# Designing a minibinder for a tick AMP-dependent synthetase/ligase domain

The target is an AMP-dependent synthetase/ligase domain-containing protein from Ixodidae.

Target sequence: MGQVSGAEQLTRRELFSRIQRYAAGFQQHGVSAGDRVCVHLSNTIDNVAAMYGCIFAGACLVLAKTSLREGELRYQLEDSDSTHVLSDVQFAEKGLFTMGEAEGFVSAATFKNMNEAFFQEYPVGDPKNTLLAIIYTSGTTGLPKGVEFTHYGFVANHFTMK

Starting binder: NDFDENLNEFLVFFAFILREVFRAEDEIEEGGDDSSEAVKEKFKFALKYVEPFVEALEELKEGDDDDGDNEELMEFLIEFAEDMEDFMRKYIN

Folding the sequences together gives this model.
């Protein structure tokens, strides 16, 4: 049973269900396996569930720091070839999602009301060669550099750093 | 800041483990007798990473003395991971 945490309680089973519902919502709104989705969100329980929903939909996440300004975020979107953005901040891009309400955006927060039976699972066929995330660092040439991690490589990198 | 970036990286890392555990739980509920040993192997694999994940979350929590939203999320994630670990260990045994 999950612990009470502020205004929202979720059991383990309810969290899995919410992740699947987010994934179904993203899939119905054009997120396909292998798409790069830029995530620019603060860390709340619901935002984490939405982020996992993108992953379950088969997307590769492009992680953007919450402190990025519009120009910096636009650079990362272009450099990463992101097809979609999930953010609290409005941008003039097609296929943009927001966790709140904004004109011209799809509110992803409503996806937690989807029927999880609509989720179509795409298994990771080759975790050594399937991208999981792109993370930007300061480059030696001054421009941020996107570092690509596969499903297997991200696990191996974390284990080695410990 | 570095705390938020490090947390996101650990959450993304854990997504692979979550997917495997979730699939295995569905197999259990659907009555997959033939898959019982396969589920145990998936849980043994997942258990190798859950304890380091919890330790990493606790270290991030200690490094951030901020109150409010981060503490609630961290408590939720730690308790969620511990509940998942307990479930898997009971199933294997």
């Amino acid at each position: 049973m999950g612990q009470v945490s502020g205004a929202e309680q979720l059991t383990r089973r309810e969290l899995f269900s919410r992740i699947q519902r987010y994934a179904a919502g993203f899939q119905q709104h054009g997120v396909s396996a292998g798409d790069r989705v830029c995530v620019h969100l603060s860390n709340t329980i619901d935002n984490v569930a939405a982020m996992y929903g993108c992953i379950f939909a088969g997307a590769c996440l492009v992680l953007a720091k919450t402190s990025l300004r519009e120009g910096e975020l636009r650079y990362q979107l272009e450099d990463s070839d992101s097809t979609h953005v999930l953010s609290d901040v409005q941008f003039a891009e097609k296929g943009l999602f927001t966790m709140g309400e904004a004109e011209g955006f799809v509110s992803a927060a409503t996806f937690k009301n989807m029927n999880e039976a609509f989720f179509q699972e795409y298994p990771v066929g080759d975790p050594k060669n399937t991208l999981l995330a792109i993370i930007y660092t300061s480059g030696t040439t001054g421009l941020p550099k996107g570092v690509e991690f596969t499903h297997y490589g991200f696990v191996a990198n974390h284990f080695t750093m410990k | 800041n570095d705390f938020d970036e490090n947390l996101n990286e650990f959450l993304v890392f854990f997504a692979f483990i979550l997917r495997e555990v979730f699939r295995a739980e569905d197999e259990i509920e659907e009555g997959g007798d033939d898959s019982s040993e396969a589920v145990k192997e998936k849980f043994k694999f997942a258990l190798k990473y859950v304890e380091p994940f919890v330790e990493a979350l606790e270290e991030l929590k200690e490094g951030d003395d901020d109150d409010g939203d981060n503490e609630e999320l961290m408590e939720f994630l730690i308790e969620f991971a511990e509940d998942m670990e307990d479930f898997m260990r009971k199933y294997i045994n």

Every structure and every change in binding described here is a prediction, not a measurement.

## Round 1

The binder's E5 forms a salt bridge with target K65, its L11 touches target V48 and M51, and its V12 meets target L63, L132 and F154. Binder E79 has no stable partner. Does E5M+L11V+V12W+E79R compromise binding?

Result: Yes, predicted binding suffers.

The binder can no longer be placed reliably, so contacts offer no explanation. Tryptophan may be too bulky for the valine's site, but it is not tested alone.

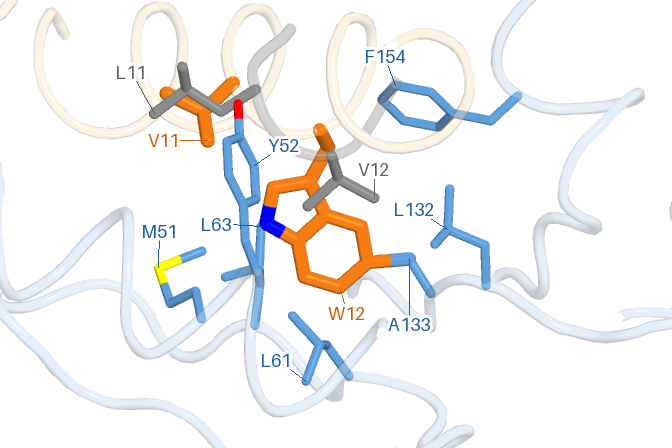
Binder V12W and L11V near target M51, Y52, L63, L132 and F154, with old side chains gray, new ones orange and target residues blue. The close-ups each come from a single predicted structure, whose polar contacts are dashed; the text goes by what most predictions agree on, which may be fewer bonds.

## Round 2

Besides L11, this round changes binder F13, against target F154, V155 and H158, and binder F80 and M84, both against target R12. What is the expected affinity change for L11F+F13Y+F80L+M84G?

Result: A predicted decrease.

Again the pose is too uncertain to read. Glycine could destabilize the third helix, or the larger aromatics could crowd the interface.

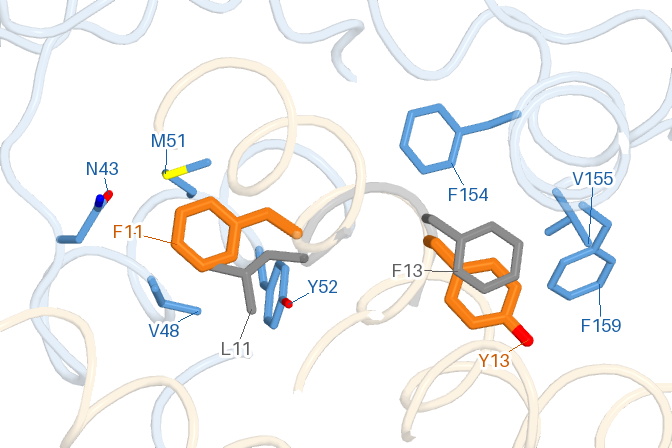
Binder L11F and F13Y near target V48, M51, Y52 and F154.

## Round 3

Binder F87, in the third helix, leans on target R12. Does F87V make this a weaker binder?

Result: Not weaker; it is predicted to be stronger, and F87V is carried forward.

Valine has no lasting target contact. Elsewhere, binder D4 gains a backbone hydrogen bond to target N43 and binder V12 reaches target Y52, while other contacts disappear. The benefit is probably indirect.

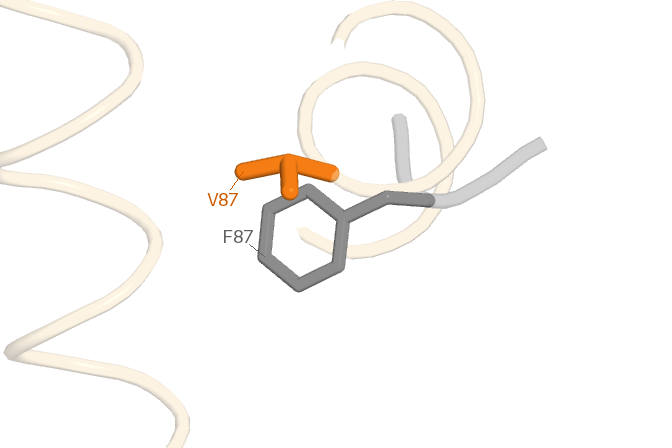
Binder F87V, with the old binder laid onto the new pose and no target residue close enough to draw.

## Round 4

Binder F16 sits against target V124, P127, H151 and Y152, and binder F22 against target R12, R13 and F16. In the second helix, K42 hydrogen-bonds to target V124's backbone and F45 touches target Y152 and V155. Is binding better after F16V+F22N+K42R+F45V, or not?

Result: Not better. Predicted binding is worse.

Binder V16 shifts to target L132 and V155, N22 keeps only target F16, and R42 and V45 make little contact. Shrinking several aromatics together plausibly buries less surface.

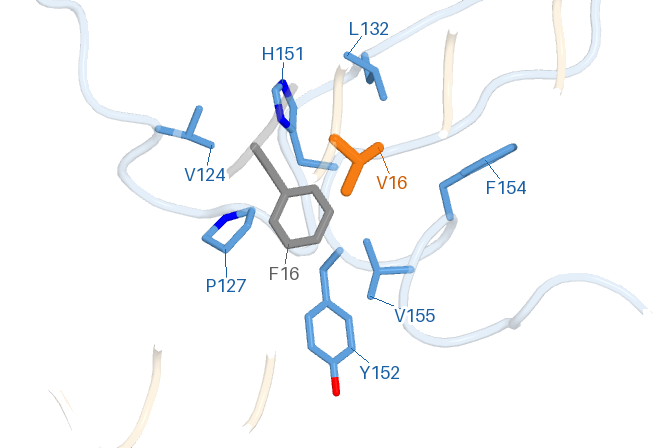
Binder F16V with target V124, P127, L132, H151, Y152 and V155.

## Round 5

Binder L11 rests on target V48 and M51, and binder R19 forms a salt bridge with target E121. Binder D69 grazes target S5, while F80 touches target R12. Does L11H+R19Y+D69F+F80L improve affinity?

Result: No, computed affinity drops.

Binder H11 hydrogen-bonds to target N43 and Y52, and Y19 to target E121, while F69 and L80 also find partners. These may not repay the lost salt bridge and the burial of a polar histidine.

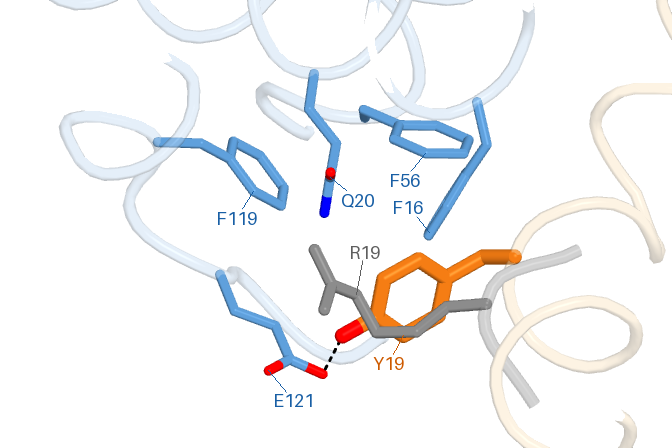
Binder R19Y with target F16, F56, F119 and E121.

## Round 6

Binder N8 only brushes the target around N43 and A64. Binder F10 touches target F159, binder F22 covers target R12, R13 and F16, and binder F80 meets target R12. Does N8Q+F10R+F22N+F80Q compromise binding?

Result: No, it is a predicted improvement and becomes the best design so far.

The pose shifts. Binder Q8 reaches target L63, N22 hydrogen-bonds to target R12, and Q80 to target L10's backbone; R10 hardly touches the target. The binder's N1 and D2 now engage target N43, K65 and T66. Polar groups may suit the edge around target R12, but no substitution earns individual credit, and F22N also featured in round 4's setback.

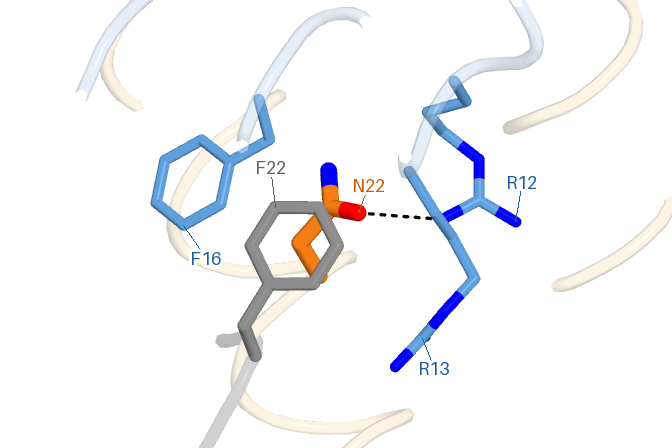
Binder F22N with target R12, R13 and F16.

## Round 7

Binder L18 nestles against target R12, L15 and F16. What is the expected affinity change for L18F?

Result: A decrease is predicted.

The ring keeps those neighbors and adds target I19, but binder N1 and D2 lose hydrogen bonds to target N43, T66 and S67. Extra bulk may nudge the helix enough to loosen its N-terminal end.

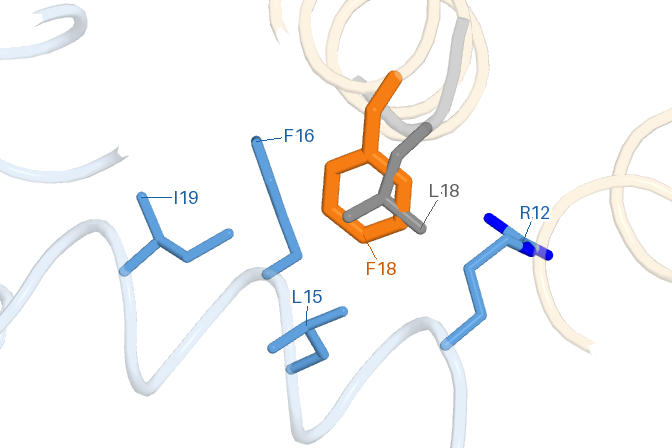
Binder L18F with target R12, L15, F16 and I19.

## Round 8

Binder E25 forms salt bridges with target R12 and R13. Does E25H weaken the binder?

Result: Yes, it is a weaker binder in the prediction.

Histidine keeps just a hydrogen bond to target R12, and N-terminal contacts slip again. A mostly neutral side chain is probably a poor partner for these arginines.

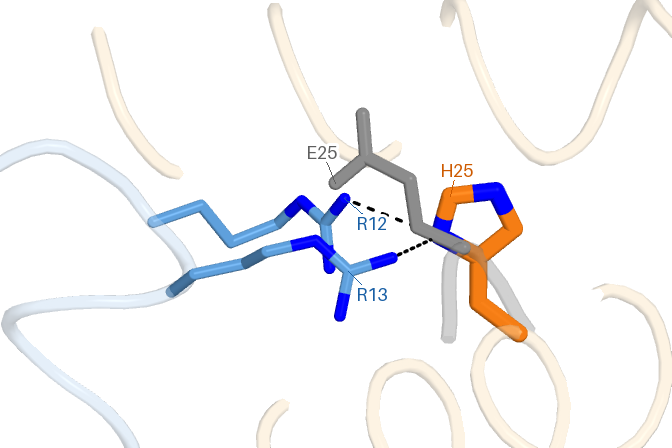
Binder E25H with target R12 and R13.

## Round 9

Binder N70, in the third helix, hydrogen-bonds to target N43. Is binding better after N70D, or not?

Result: Not better; predicted binding is about the same, and N70 stays.

Aspartate keeps the hydrogen bond, suggesting that either an amide or a carboxylate serves here.

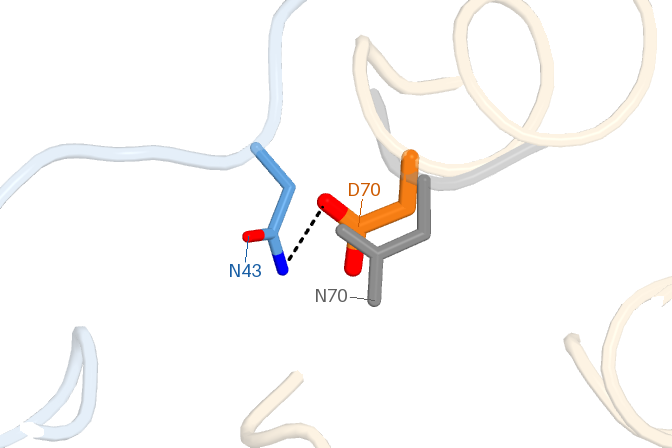
Binder N70D with target N43.

## Round 10

Binder D2 hydrogen-bonds to target T66 and S67, and binder Q8 lies against target L63. Binder E25 pairs with both target arginines, R12 and R13, and E29 with the latter. Does D2T+Q8E+E25D+E29D improve affinity?

Result: No, predicted affinity drops sharply.

Both new aspartates keep the salt bridges, but binder T2 lets go and E8 only skims the target. Losing the N-terminal anchor and putting charge near target L63 are both plausible costs.

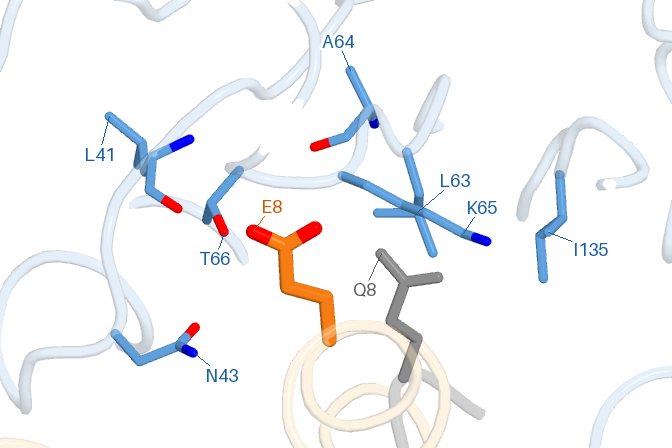
Binder Q8E with target L63, A64, K65 and T66.

## Round 11

Binder E9 lies along target I135, F149 and F154, and binder L11 against target M51 and Y52. Binder E29 pairs with target R13, while E72 touches target A7 and I45. Does E9I+L11M+E29D+E72Q compromise binding?

Result: No, the prediction roughly matches the best design so far, which is retained.

Binder I9 keeps the same neighbors, M11 moves toward target V48, D29 holds the salt bridge and Q72 loosens its contact. The chemistry at the interface seems largely preserved.

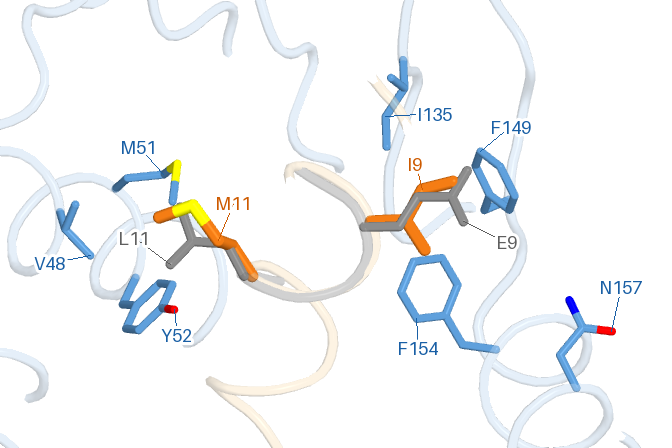
Binder E9I and L11M with target V48, M51, Y52, I135, F149 and F154.

## Round 12

Binder A15, in the first helix, touches target Y52, and binder Y49 meets target H158 and F159. Binder P52 has no regular partner, and V87 grazes target R12. What is the expected affinity change for A15P+Y49E+P52E+V87F?

Result: A predicted increase, and all four substitutions are carried forward.

Binder P15 touches target Y52 and F56, while E49 and E52 make no lasting contact. Proline usually strains a helix, but its ring may suit this aromatic patch. Removing proline from the second helix could also help. Restored F87 only grazes target R12, so round 3 offers no general rule against it.

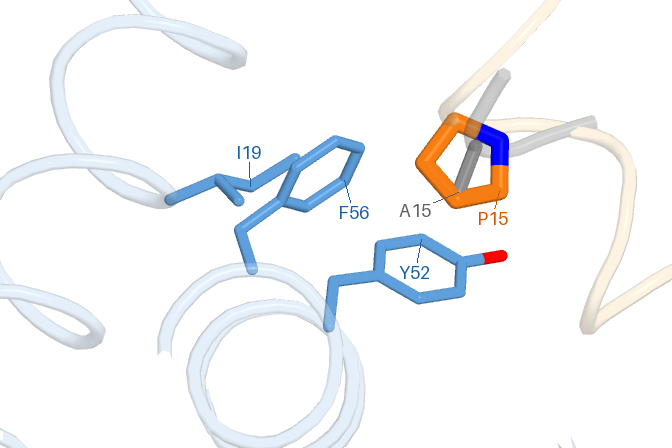
Binder A15P with target I19, Y52 and F56.

## Round 13

Binder E5 touches target T137 and hydrogen-bonds to target S138's backbone. Binder L18 sits against target R12, L15 and F16, F45 meets target H158 and F159, and D33 has no consistent contact. Does E5D+L18F+D33E+F45V weaken the binder?

Result: Yes, weaker binding is predicted.

Binder D5 switches to a salt bridge with target K65, V45 disengages and E33 stays unpaired. As in round 7, F18 adds target I19 while N-terminal hydrogen bonds vanish, which may contribute.

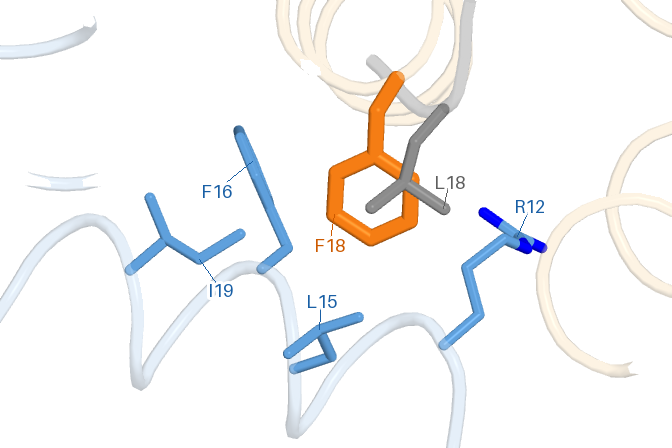
Binder L18F with target R12, L15, F16 and I19.

## Round 14

Binder L73 tucks against target N43, I45 and V48, and D69 brushes target N43. Binder E25 and D83 both pair with target R12, and E25 also with target R13. Is binding better after E25D+D69N+L73S+D83Y, or not?

Result: Not better. It is predicted to be far worse.

Binder S73 hydrogen-bonds to target I45's backbone but loses target V48. Binder Y83 trades its salt bridge for contact with target M1, and N69 disengages. Lost hydrophobic contact and charge pairing are likely costs. D25 keeps its salt bridges, though its presence in round 10 too leaves it suspect.

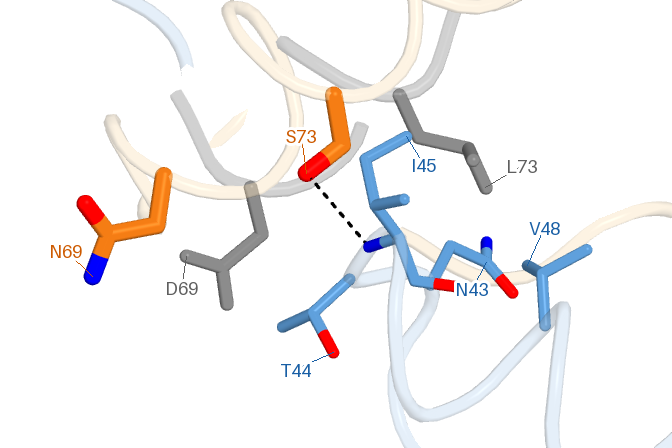
Binder L73S and D69N with target N43, T44, I45 and V48.

## Round 15

Binder F16 touches target I55, F56 and L132, while binder L18 adjoins target R12, L15 and F16. Binder F45 meets target H158 and F159, and E72 skims target I45 and the S5–A7 loop. Does F16V+L18F+F45V+E72Q improve affinity?

Result: No, computed affinity is about steady, and the best design so far stands.

Binder V16 keeps only target L132, F18 adds target I19, V45 disengages and Q72 remains marginal. N-terminal bonds are lost, while binder Q8 gains hydrogen bonds to target L41 and N43. Similar changes accompanied round 13's decline, so contacts do not explain the tie.

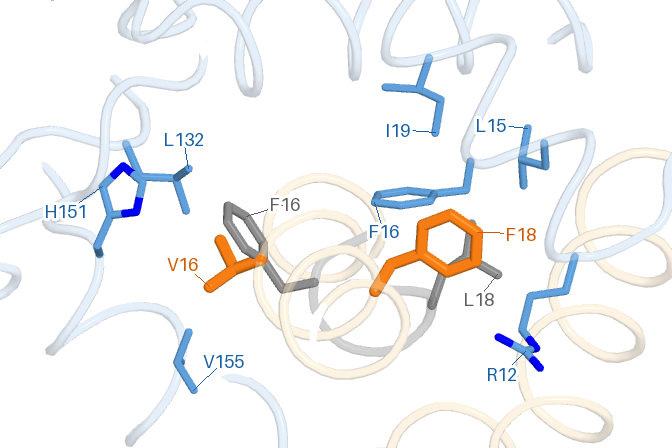
Binder L18F and F16V with target R12, L15, F16, I19 and L132.

## Round 16

Binder L11 touches target M51 and Y52, and R19 pairs with target E121. Binder L73 and F76 together cover target L10, L15, N43, I45 and V48. Does L11R+R19E+L73P+F76L compromise binding?

Result: Yes, predicted binding is severely compromised.

Binder R11 hydrogen-bonds to target N43 but brings charge beside target M51, and E19 faces the like charge of target E121. Binder P73 loses target I45 and V48, while L76 keeps only target I45. Repulsion and reduced hydrophobic contact probably add up.

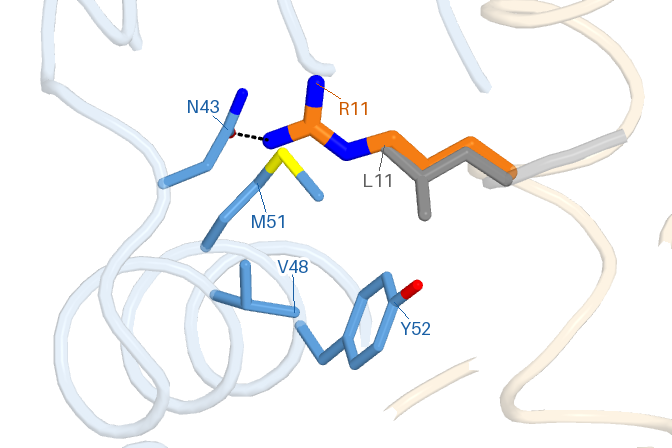
Binder L11R with target N43, V48, M51 and Y52.

## What this target wants

The best design overall comes from round 12, with a confidently modelled interface and far better predicted binding than the start.

Final binder: NDFDENLQERLVFFPFILREVNRAEDEIEEGGDDSSEAVKEKFKFALKEVEEFVEALEELKEGDDDDGDNEELMEFLIEQAEDMEDFMRKYIN

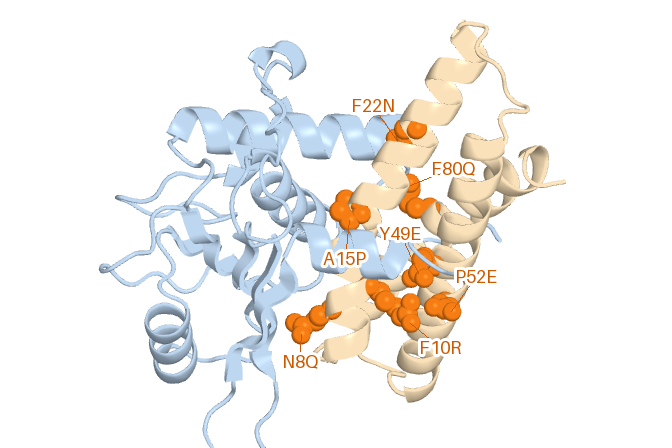
The final complex, with the target pale blue, the binder pale orange and side chains that differ from the start as orange spheres.

The predictions favor a largely hydrophobic face on the binder's first helix: leucine or methionine at 11 by target M51 and Y52, valine at 12 by target L132 and F154, proline at 15 by target Y52 and F56, and leucine at 18 by target L15 and F16. On the third helix, binder L73 and F76 cover the patch around target I45.

Around that core, they favor complementary polar groups. Binder E25, D26, E29 and D83 pair with target R12 or R13, helped by a hydrogen bond from binder N22. Binder R19 and R23 pair with target E121, and binder D2 holds the target's K65–S67 loop.

They argue against histidine at binder position 25 and phenylalanine alone at 18. More tentatively, since these were tested only in groups, they disfavor a polar or charged residue at 11, tryptophan at 12, an acid at 19, and serine or proline at 73.